Student: The target is the TY-Chap N-terminal domain-containing protein from Gordonia.

Target sequence, possibly a single domain: MTTSPEQIITDTWRDFTEDLAARLGDLAPGRFDFLEAFRASDRLQLITFRATKPGRIRCTIADDALGDDGHSDAALTSAGFRHLPSRREHVLDITRHQHGVTAVHCIRLLRETWDIPFPTFLLLRDACRTATPFADHAPLYSAATKRHLWAVPDLED

Starting minibinder: SSEAFAEAISLLEEVARNRGFSRKRIEKAMKLLKELIKNSDDDDDEIKMFARRHLRFLEKLAEAQ

Predicted complex (target, then binder):
């Protein structure tokens, strides 16, 4: 009868994973989506998903979004990402039919590598197409999506 | 205000880390989110959407306590 808080959290992550999988499956060529986290002190852009051509998606994680320890590299390698040192990025190229498995891997990274506690801290945002990689990307938005995201004012300490 | 938002988010992070899901902390976070929604300017639709998402989620957690 009564659902535990842990089960509620698990169910919410499952629902978010299914939503992400559906959005990746529907991502149009030339379009980008960004997965961003909102925290008390900042807003972080974590993973970019780009439909590079019909049936193909590139997932990109900038090195700057990762910590300096080796745990992040191992987690990304385990999820299938490869490091591009000259671009300061980790990338995973998938076919569109892999969108479900890819969503699962992305959620695992969010929960375990970035320590995101609930999906409510995340926003998946549409963006205008650009030719830039995640580390070089210009701010993107659509008419339905604004770049006015939550930010805490400048904090001293 | 941004102060109310930051405090609410900090309480949400604390709730998540403690695993105990203290009803008192959840209810405090919910109160702050309700105040944020009530006191936000009309131009802050994204802030209100974010606060409502968290509020609905916290209501579920509070019921599980």
């Amino acid at each position: 009868m009564t659902t535990s808080p842990e089960q509620i959290i698990t169910d919410t992550w499952r629902d978010f994973t299914e939503d992400l999988a559906a959005r990746l499956g529907d991502l149009a060529p030339g379009r980008f989506d960004f997965l961003e986290a909102f925290r008390a002190s900042d807003r972080l852009q974590l993973i970019t998903f780009r439909a590079t051509k019909p049936g193909r998606i590139r997932c990109t994680i900038a090195d700057d979004a990762l910590g300096d320890d080796g745990h992040s590299d191992a987690a990304l390698t385990s999820a299938g990402f490869r490091h591009l040192p000259s671009r300061r990025e980790h990338v995973l190229d998938i076919t569109r039919h892999q969108h479900g498995v890819t969503a699962v891997h992305c959620i695992r990274l969010l929960r375990e590598t970035w320590d995101i506690p609930f999906p409510t801290f995340l926003l998946l945002r549409d963006a205008c197409r650009t030719a830039t990689p995640f580390a070089d990307h210009a701010p993107l938005y659509s008419a339905a999506t604004k770049r006015h995201l939550w930010a805490v004012p400048d904090l001293e300490d | 205000s941004s102060e109310a938002f930051a405090e609410a988010i900090s309480l949400l992070e604390e709730v998540a880390r403690n695993r105990g899901f203290s009803r008192k902390r959840i209810e405090k976070a919910m109160k702050l989110l309700k105040e944020l929604i009530k006191n936000s300017d009309d131009d802050d639709d994204e802030i209100k959407m974010f606060a409502r998402r968290h509020l609905r989620f916290l209501e579920k957690l509070a019921e599980a306590q």

Tutor: All the structures and binding outcomes here are computed predictions, not measurements.

Student: The first candidate is Phe57Ala/Gln65Leu. The binder's Phe57 rests against target Ile8, Thr12, Phe118 and Thr120, while Gln65 grazes Pro5. What happens?

Tutor: Predicted binding is weaker, and the binder has no reliable placement. Losing the large ring probably leaves a nonpolar patch uncovered, though either swap could contribute. The start remains the working design.

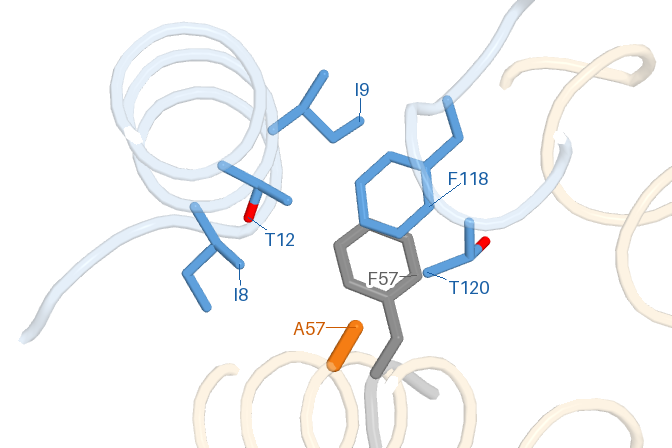
Phe57Ala near target Ile8, Thr12, Phe118 and Thr120, with old side chains gray, new ones orange and target residues blue. Only one of the repeated predictions is pictured each time, with dashes for its possible hydrogen bonds; the text counts only contacts that most of the models share.

Student: What about Leu36Pro/Arg53Lys? Leu36, in the binder's second helix, has no lasting target contact. Arg53 hydrogen-bonds to the backbone of target Pro119 and Leu122 and leans on Thr120.

Tutor: Predicted binding weakens, and the binding position becomes uncertain. Proline tends to break helices, so damage to the fold is plausible, but lysine's share is unknown.

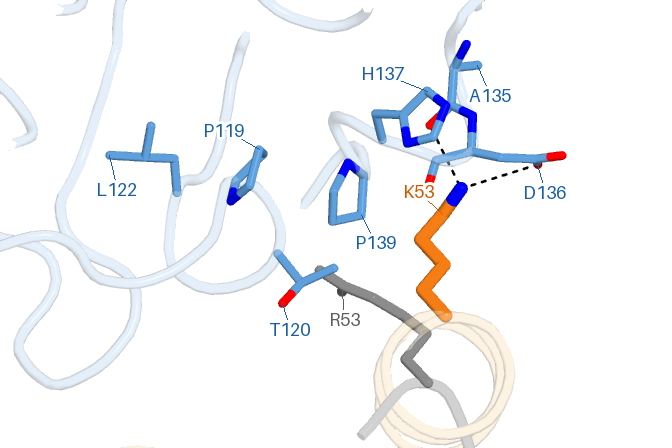
Arg53Lys near target Pro119, Thr120 and Leu122.

Student: And Ala6Val/Glu13Lys/Phe57Arg? Ala6 brushes target Ala40, Glu13 lies against target Phe121, and Phe57 covers its nonpolar patch.

Tutor: Here predicted binding is much weaker, with no dependable arrangement to inspect. A charged arginine seems ill suited to that patch, although the charge reversal at 13 could also matter.

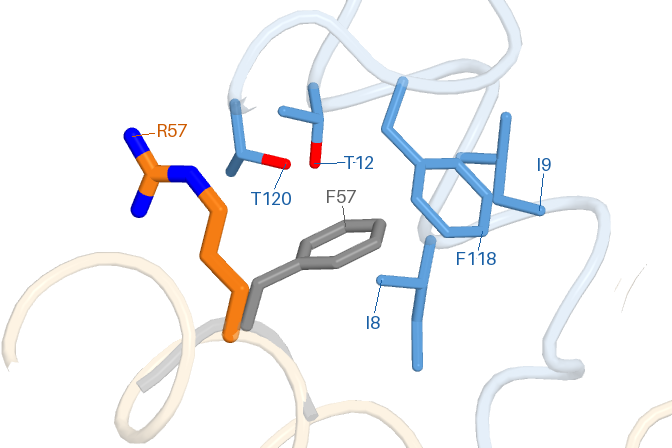
Phe57Arg, overlaid on the earlier pose, near target Ile8, Thr12, Phe118 and Thr120.

Student: How does Phe50Asn/Leu61Met fare? In the binder's third helix, Phe50 meets target Phe38 and Thr120, and Leu61 meets target Pro5 and Ile8.

Tutor: Its predicted binding is far weaker, and where it sits is unclear. Polar asparagine is probably a poor partner for Phe38's ring, but the methionine cannot be cleared of blame.

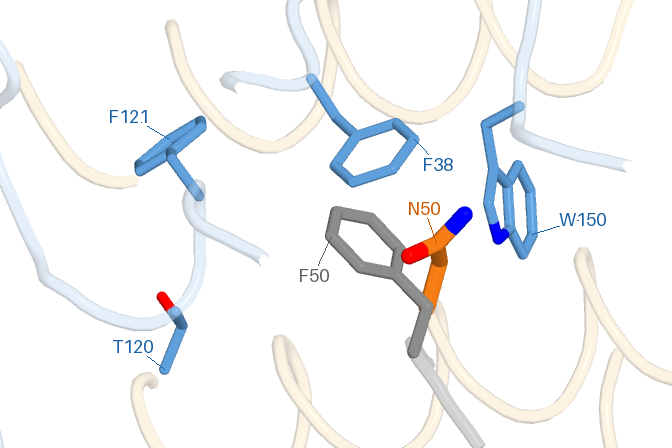
Phe50Asn, overlaid on the earlier pose, near target Phe38, Thr120 and Phe121.

Student: What of Lys60Phe/Leu61Ser? Both original residues touch target Ile8, and Leu61 also reaches Pro5.

Tutor: Predicted binding is much weaker, again without a trustworthy placement. Small, polar serine likely gives up leucine's hydrophobic contact, and the added phenylalanine may bring problems of its own.

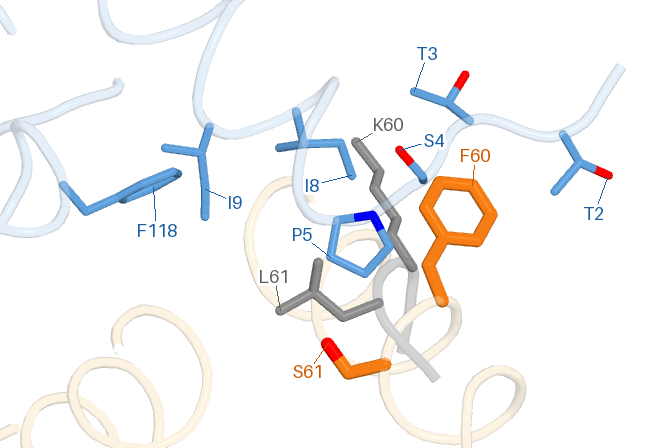
Lys60Phe and Leu61Ser near target Pro5, Ile8 and Ile9.

Student: Take Glu13Tyr/Ala16Met, in the first helix. Glu13 touches target Phe121, and Ala16 sits against Pro117 and Phe118.

Tutor: Predicted binding is about the same, so the working design stays. The binder shifts, bringing Tyr13 against target Pro117, Phe121 and Trp150, and Met16 against Pro117 and Phe121. Meanwhile its Phe57 leaves Thr12 and Thr120, so gains and losses may cancel.

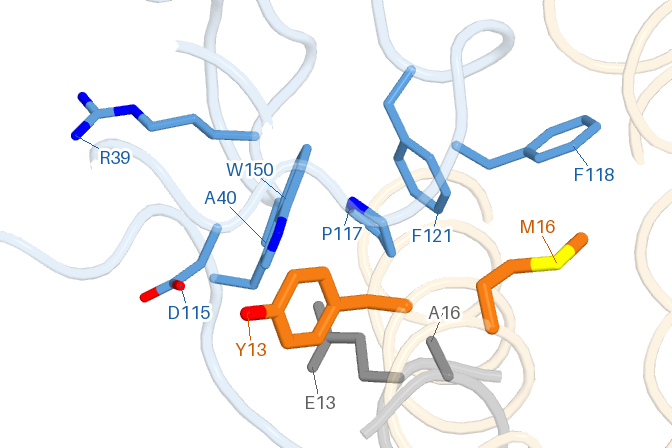
Glu13Tyr and Ala16Met near target Pro117, Phe118, Phe121 and Trp150.

Student: And Arg19Ile/Arg53Glu/Phe57Ala? Arg19, in a binder loop, skims target Glu6. Arg53 bonds to the target backbone, and Phe57 lies on the patch around Phe118.

Tutor: This gives far weaker predicted binding and no settled position. Glutamate cannot donate hydrogen bonds to backbone carbonyls, and alanine covers little surface. Both may hurt, though the swaps cannot be separated.

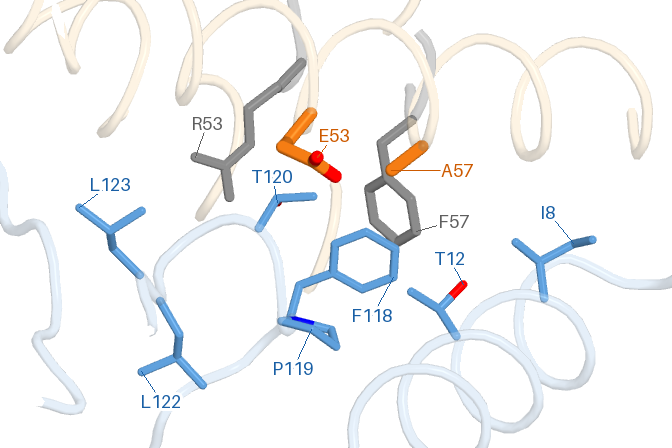
Arg53Glu and Phe57Ala near target Phe118, Pro119, Thr120 and Leu122.

Student: What does Ile9Leu/Glu46Asp do? The binder's Ile9 contacts target Arg39 and Ala40, and Glu46 forms a salt bridge with Arg125.

Tutor: Predicted binding is stronger, and this becomes the working design. In a shifted pose, Leu9 keeps those neighbors and adds target Phe121, while Asp46 loses the bridge and only grazes Trp150. Leucine may fit the aromatic surface better, but neither swap is tested alone.

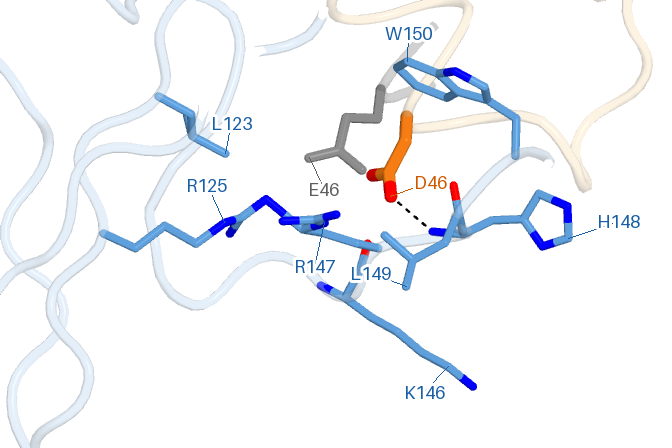
Glu46Asp near target Leu123, Arg125 and Trp150.

Student: From there, what about Arg17Tyr/Phe21Tyr/Phe50Val? Arg17 has no consistent target contact. Phe21, in a loop, touches target Pro5, Glu6 and Ile9, and Phe50 now touches Phe38 and Leu123.

Tutor: The trio gives stronger predicted binding and is carried forward. Tyr17 stays clear of the target, Tyr21 exchanges Glu6 for Phe118, and Val50 keeps Phe38. The binder resettles so that its Leu9 reaches Phe38 and its Asp44 pairs with target Arg43, although Asp46 nears the like-charged Glu36. Perhaps the smaller, still nonpolar valine allows better seating.

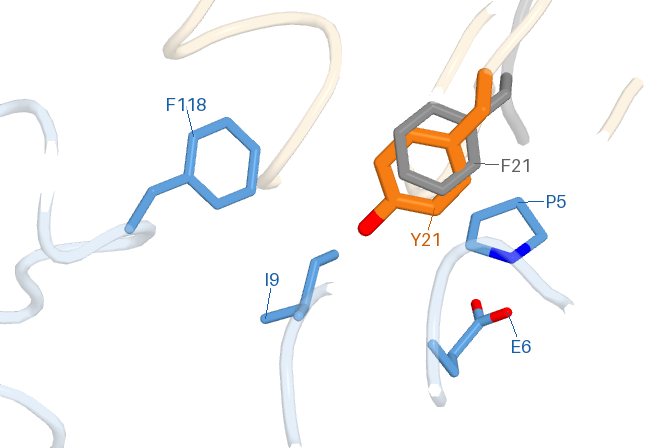
Phe21Tyr, with the old binder overlaid on the new pose, near target Pro5, Glu6, Ile9 and Phe118.

Student: How about Phe5Met/Ser40Ala/Phe57Leu? The binder's Phe5 meets target Phe38, Ser40 is in a loop off the interface, and Phe57 touches target Ile8, Thr12, Phe118 and Thr120.

Tutor: Predicted binding is weaker, so these are dropped. Met5 retains Phe38, and Ala40 stays off the target. Leu57 keeps Phe118 and Thr120 but trades Ile8 and Thr12 for target Ile9. The binder moves, and its Asp44 loses the bridge to Arg43, which may contribute.

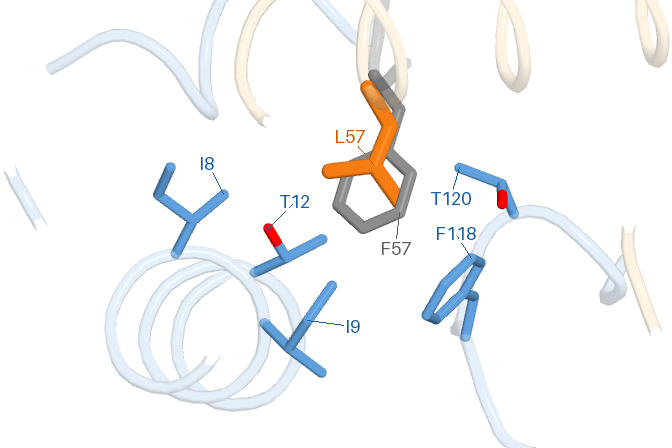
Phe57Leu, with the old binder overlaid on the new pose, near target Ile8, Ile9, Thr12, Phe118 and Thr120.

Student: And Asp41Tyr/Lys48Ser? Neither the binder's loop residue Asp41 nor its third-helix Lys48 regularly touches the target.

Tutor: The result is weaker predicted binding. The new residues make no regular contact either, yet the binder shifts, separating its Asp44 from target Arg43 and its Met49 from Leu123. The effect seems indirect, perhaps through the shape of the loop and helix.

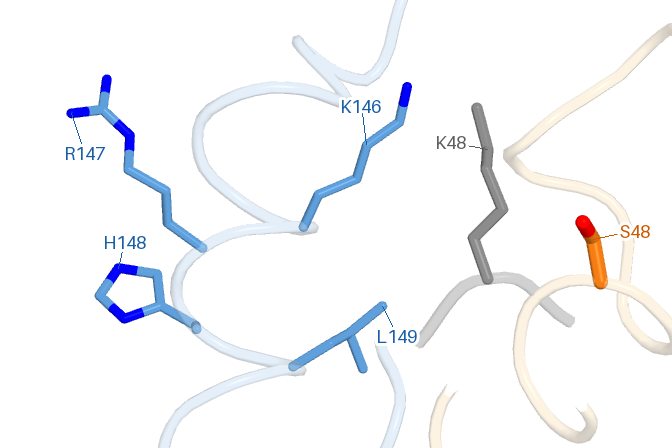
Lys48Ser near target Lys146, Arg147, His148 and Leu149.

Student: What comes of Ala6Arg/Leu12Val? In the first helix, Ala6 lightly touches target Ala40, and Leu12 rests on Phe121.

Tutor: Predicted binding becomes stronger, making this the working design. Arg6 still only brushes Ala40, but Val12 touches both Phe118 and Phe121. The binder's Tyr17 reaches Pro117, and its Asp46 moves away from Glu36. Compact valine may let the helix nestle against both rings, though arginine could share the credit.

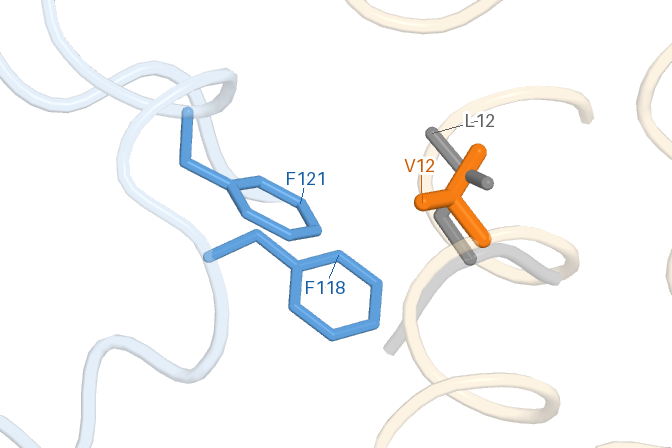
Leu12Val near target Phe118 and Phe121.

Student: Consider Ala16Gly/Ala29Val/His54Asn. Ala16 lies against target Pro117 and Phe118, and Ala29 is off the interface in the second helix. His54 hydrogen-bonds to Thr120, including its backbone, and touches Phe121.

Tutor: Predicted binding is far weaker. Gly16 hardly reaches its neighbors, Val29 stays off the target, and Asn54 keeps the hydrogen bonds but loses Phe121. The binder's Phe5 also leaves Phe38, and its Leu9 leaves Arg39 and Ala40. Glycine removes a methyl group and favors helices less, so it may unsettle the first helix.

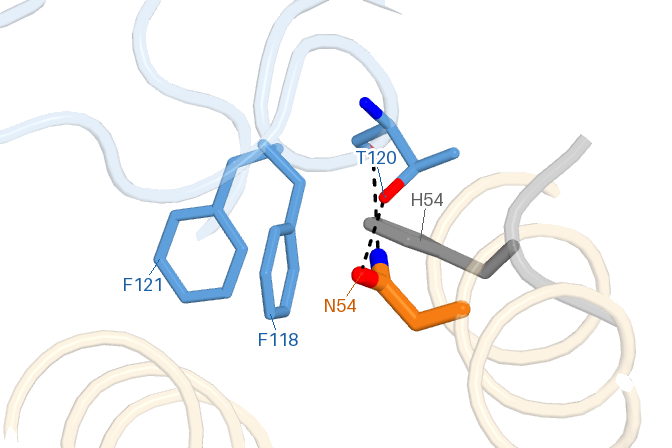
His54Asn near target Phe118, Thr120 and Phe121.

Student: And Met49Tyr/Arg53Gln/Phe57Tyr? Met49 touches target Leu123 and Ala131. Arg53 has its backbone bonds and touches Thr120 and Leu123, while Phe57 covers target Ile9, Thr12, Phe118 and Thr120.

Tutor: This candidate has weaker predicted binding. Tyr49 loses Ala131, Gln53 retains only its contact with Thr120, and Tyr57 adds Ile8. The binder's Asp46 drifts back toward target Glu36. That repulsion or the bulkier tyrosines might be responsible, but no swap is isolated.

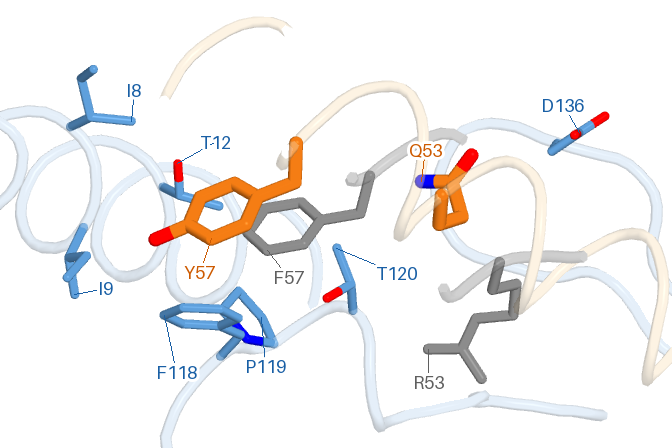
Arg53Gln and Phe57Tyr near target Ile8, Phe118, Pro119 and Thr120.

Student: What about Arg53Asn/His54Asn? Arg53 bonds to the backbone of target Pro119 and Leu122, and His54 bonds to Thr120 beside Phe121.

Tutor: Predicted binding is essentially unchanged, and the working design stands. Asn53 touches Thr120 without the backbone bonds, while Asn54 preserves the bonds to Thr120. So arginine's bonds appear dispensable here, and the earlier large loss with Asn54 more likely involves Gly16 or Val29.

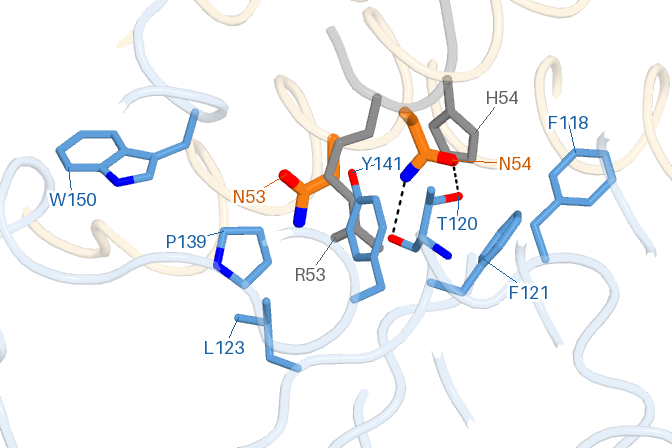
Arg53Asn and His54Asn near target Thr120, Phe121 and Leu123.

Student: And His54Asn/Phe57Leu? Both original residues contact target Thr120, with His54 also on Phe121 and Phe57 on Ile9, Thr12 and Phe118.

Tutor: Predicted binding holds about level, so neither is adopted. Asn54 again bonds to Thr120, and Leu57 gives up only Thr12, though the binder's Tyr21 slips off target Ile9. Leucine seems hydrophobic enough here, suggesting that the earlier loss with Leu57 depends on its companion swaps or on that earlier design.

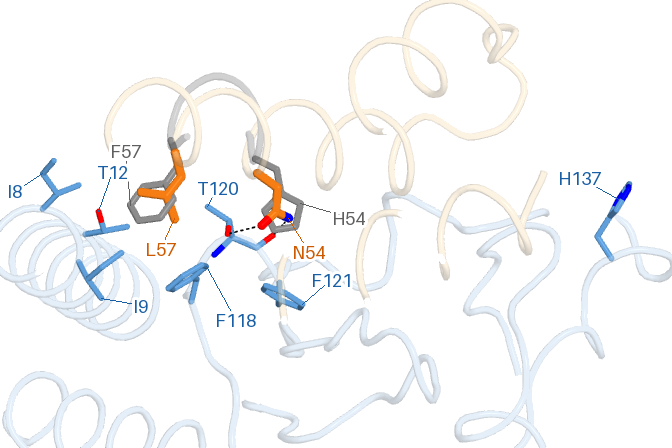
His54Asn and Phe57Leu near target Ile9, Phe118, Thr120 and Phe121.

Student: How does Glu27Arg/Lys31Ala do? Both sit in the binder's second helix without steady target contact.

Tutor: There is no appreciable change in predicted binding, and the working design is kept. The new residues also stay off the target, which probably explains it, although the binder's Phe57 picks up target Ile8.

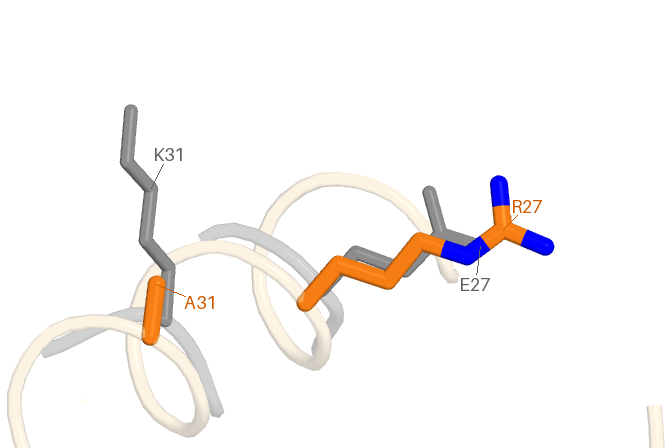
Glu27Arg and Lys31Ala, with no target residue near enough to draw.

Student: Which design is best overall?

Tutor: The working design, carrying Ala6Arg/Ile9Leu/Leu12Val/Arg17Tyr/Phe21Tyr/Glu46Asp/Phe50Val. Its predicted binding is far stronger than the start's, and its interface is modelled with confidence.

Final sequence: SSEAFREALSLVEEVAYNRGYSRKRIEKAMKLLKELIKNSDDDDDDIKMVARRHLRFLEKLAEAQ

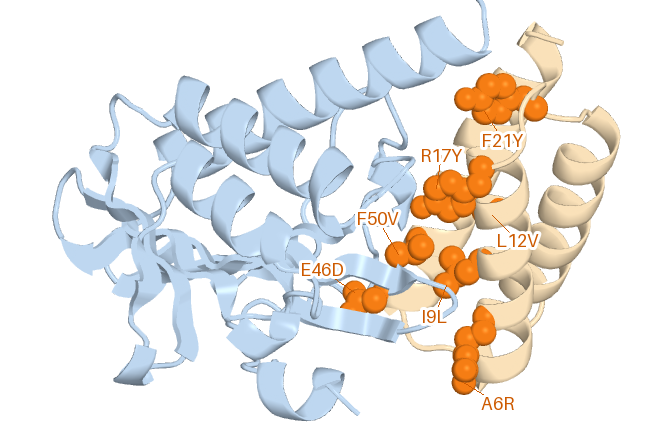
The final complex, with the target pale blue, the binder pale orange and side chains that differ from the start as orange spheres.

Student: So what does this target want from a binder?

Tutor: The predictions favor well-fitted nonpolar side chains on the binder's first and third helices. Phe5, Leu9 and Val50 gather around target Phe38, while Leu9, Val12 and Ala16 cover the stretch containing Phe118 and Phe121. Phe57 or leucine suits the patch by Phe118 and Thr120, and Tyr21 and Leu61 cover the target helix around Pro5. Bigger is not always better, since valines at 12 and 50 both arrive with gains.

For polar contacts, they favor histidine or asparagine at 54, bonding to target Thr120. In the final model, the binder's Asp46 bridges to Arg43 and Arg125, and its Glu13 and Tyr17 bond to the backbone of target Ala40 and Asp115. Arg53 also bonds to backbone but appears replaceable by asparagine.

The predictions disfavor candidates with alanine or arginine at 57, small polar residues at 50 or 61, glycine at 16, or proline in the second helix. Since every swap comes with others, these are inferences from combinations.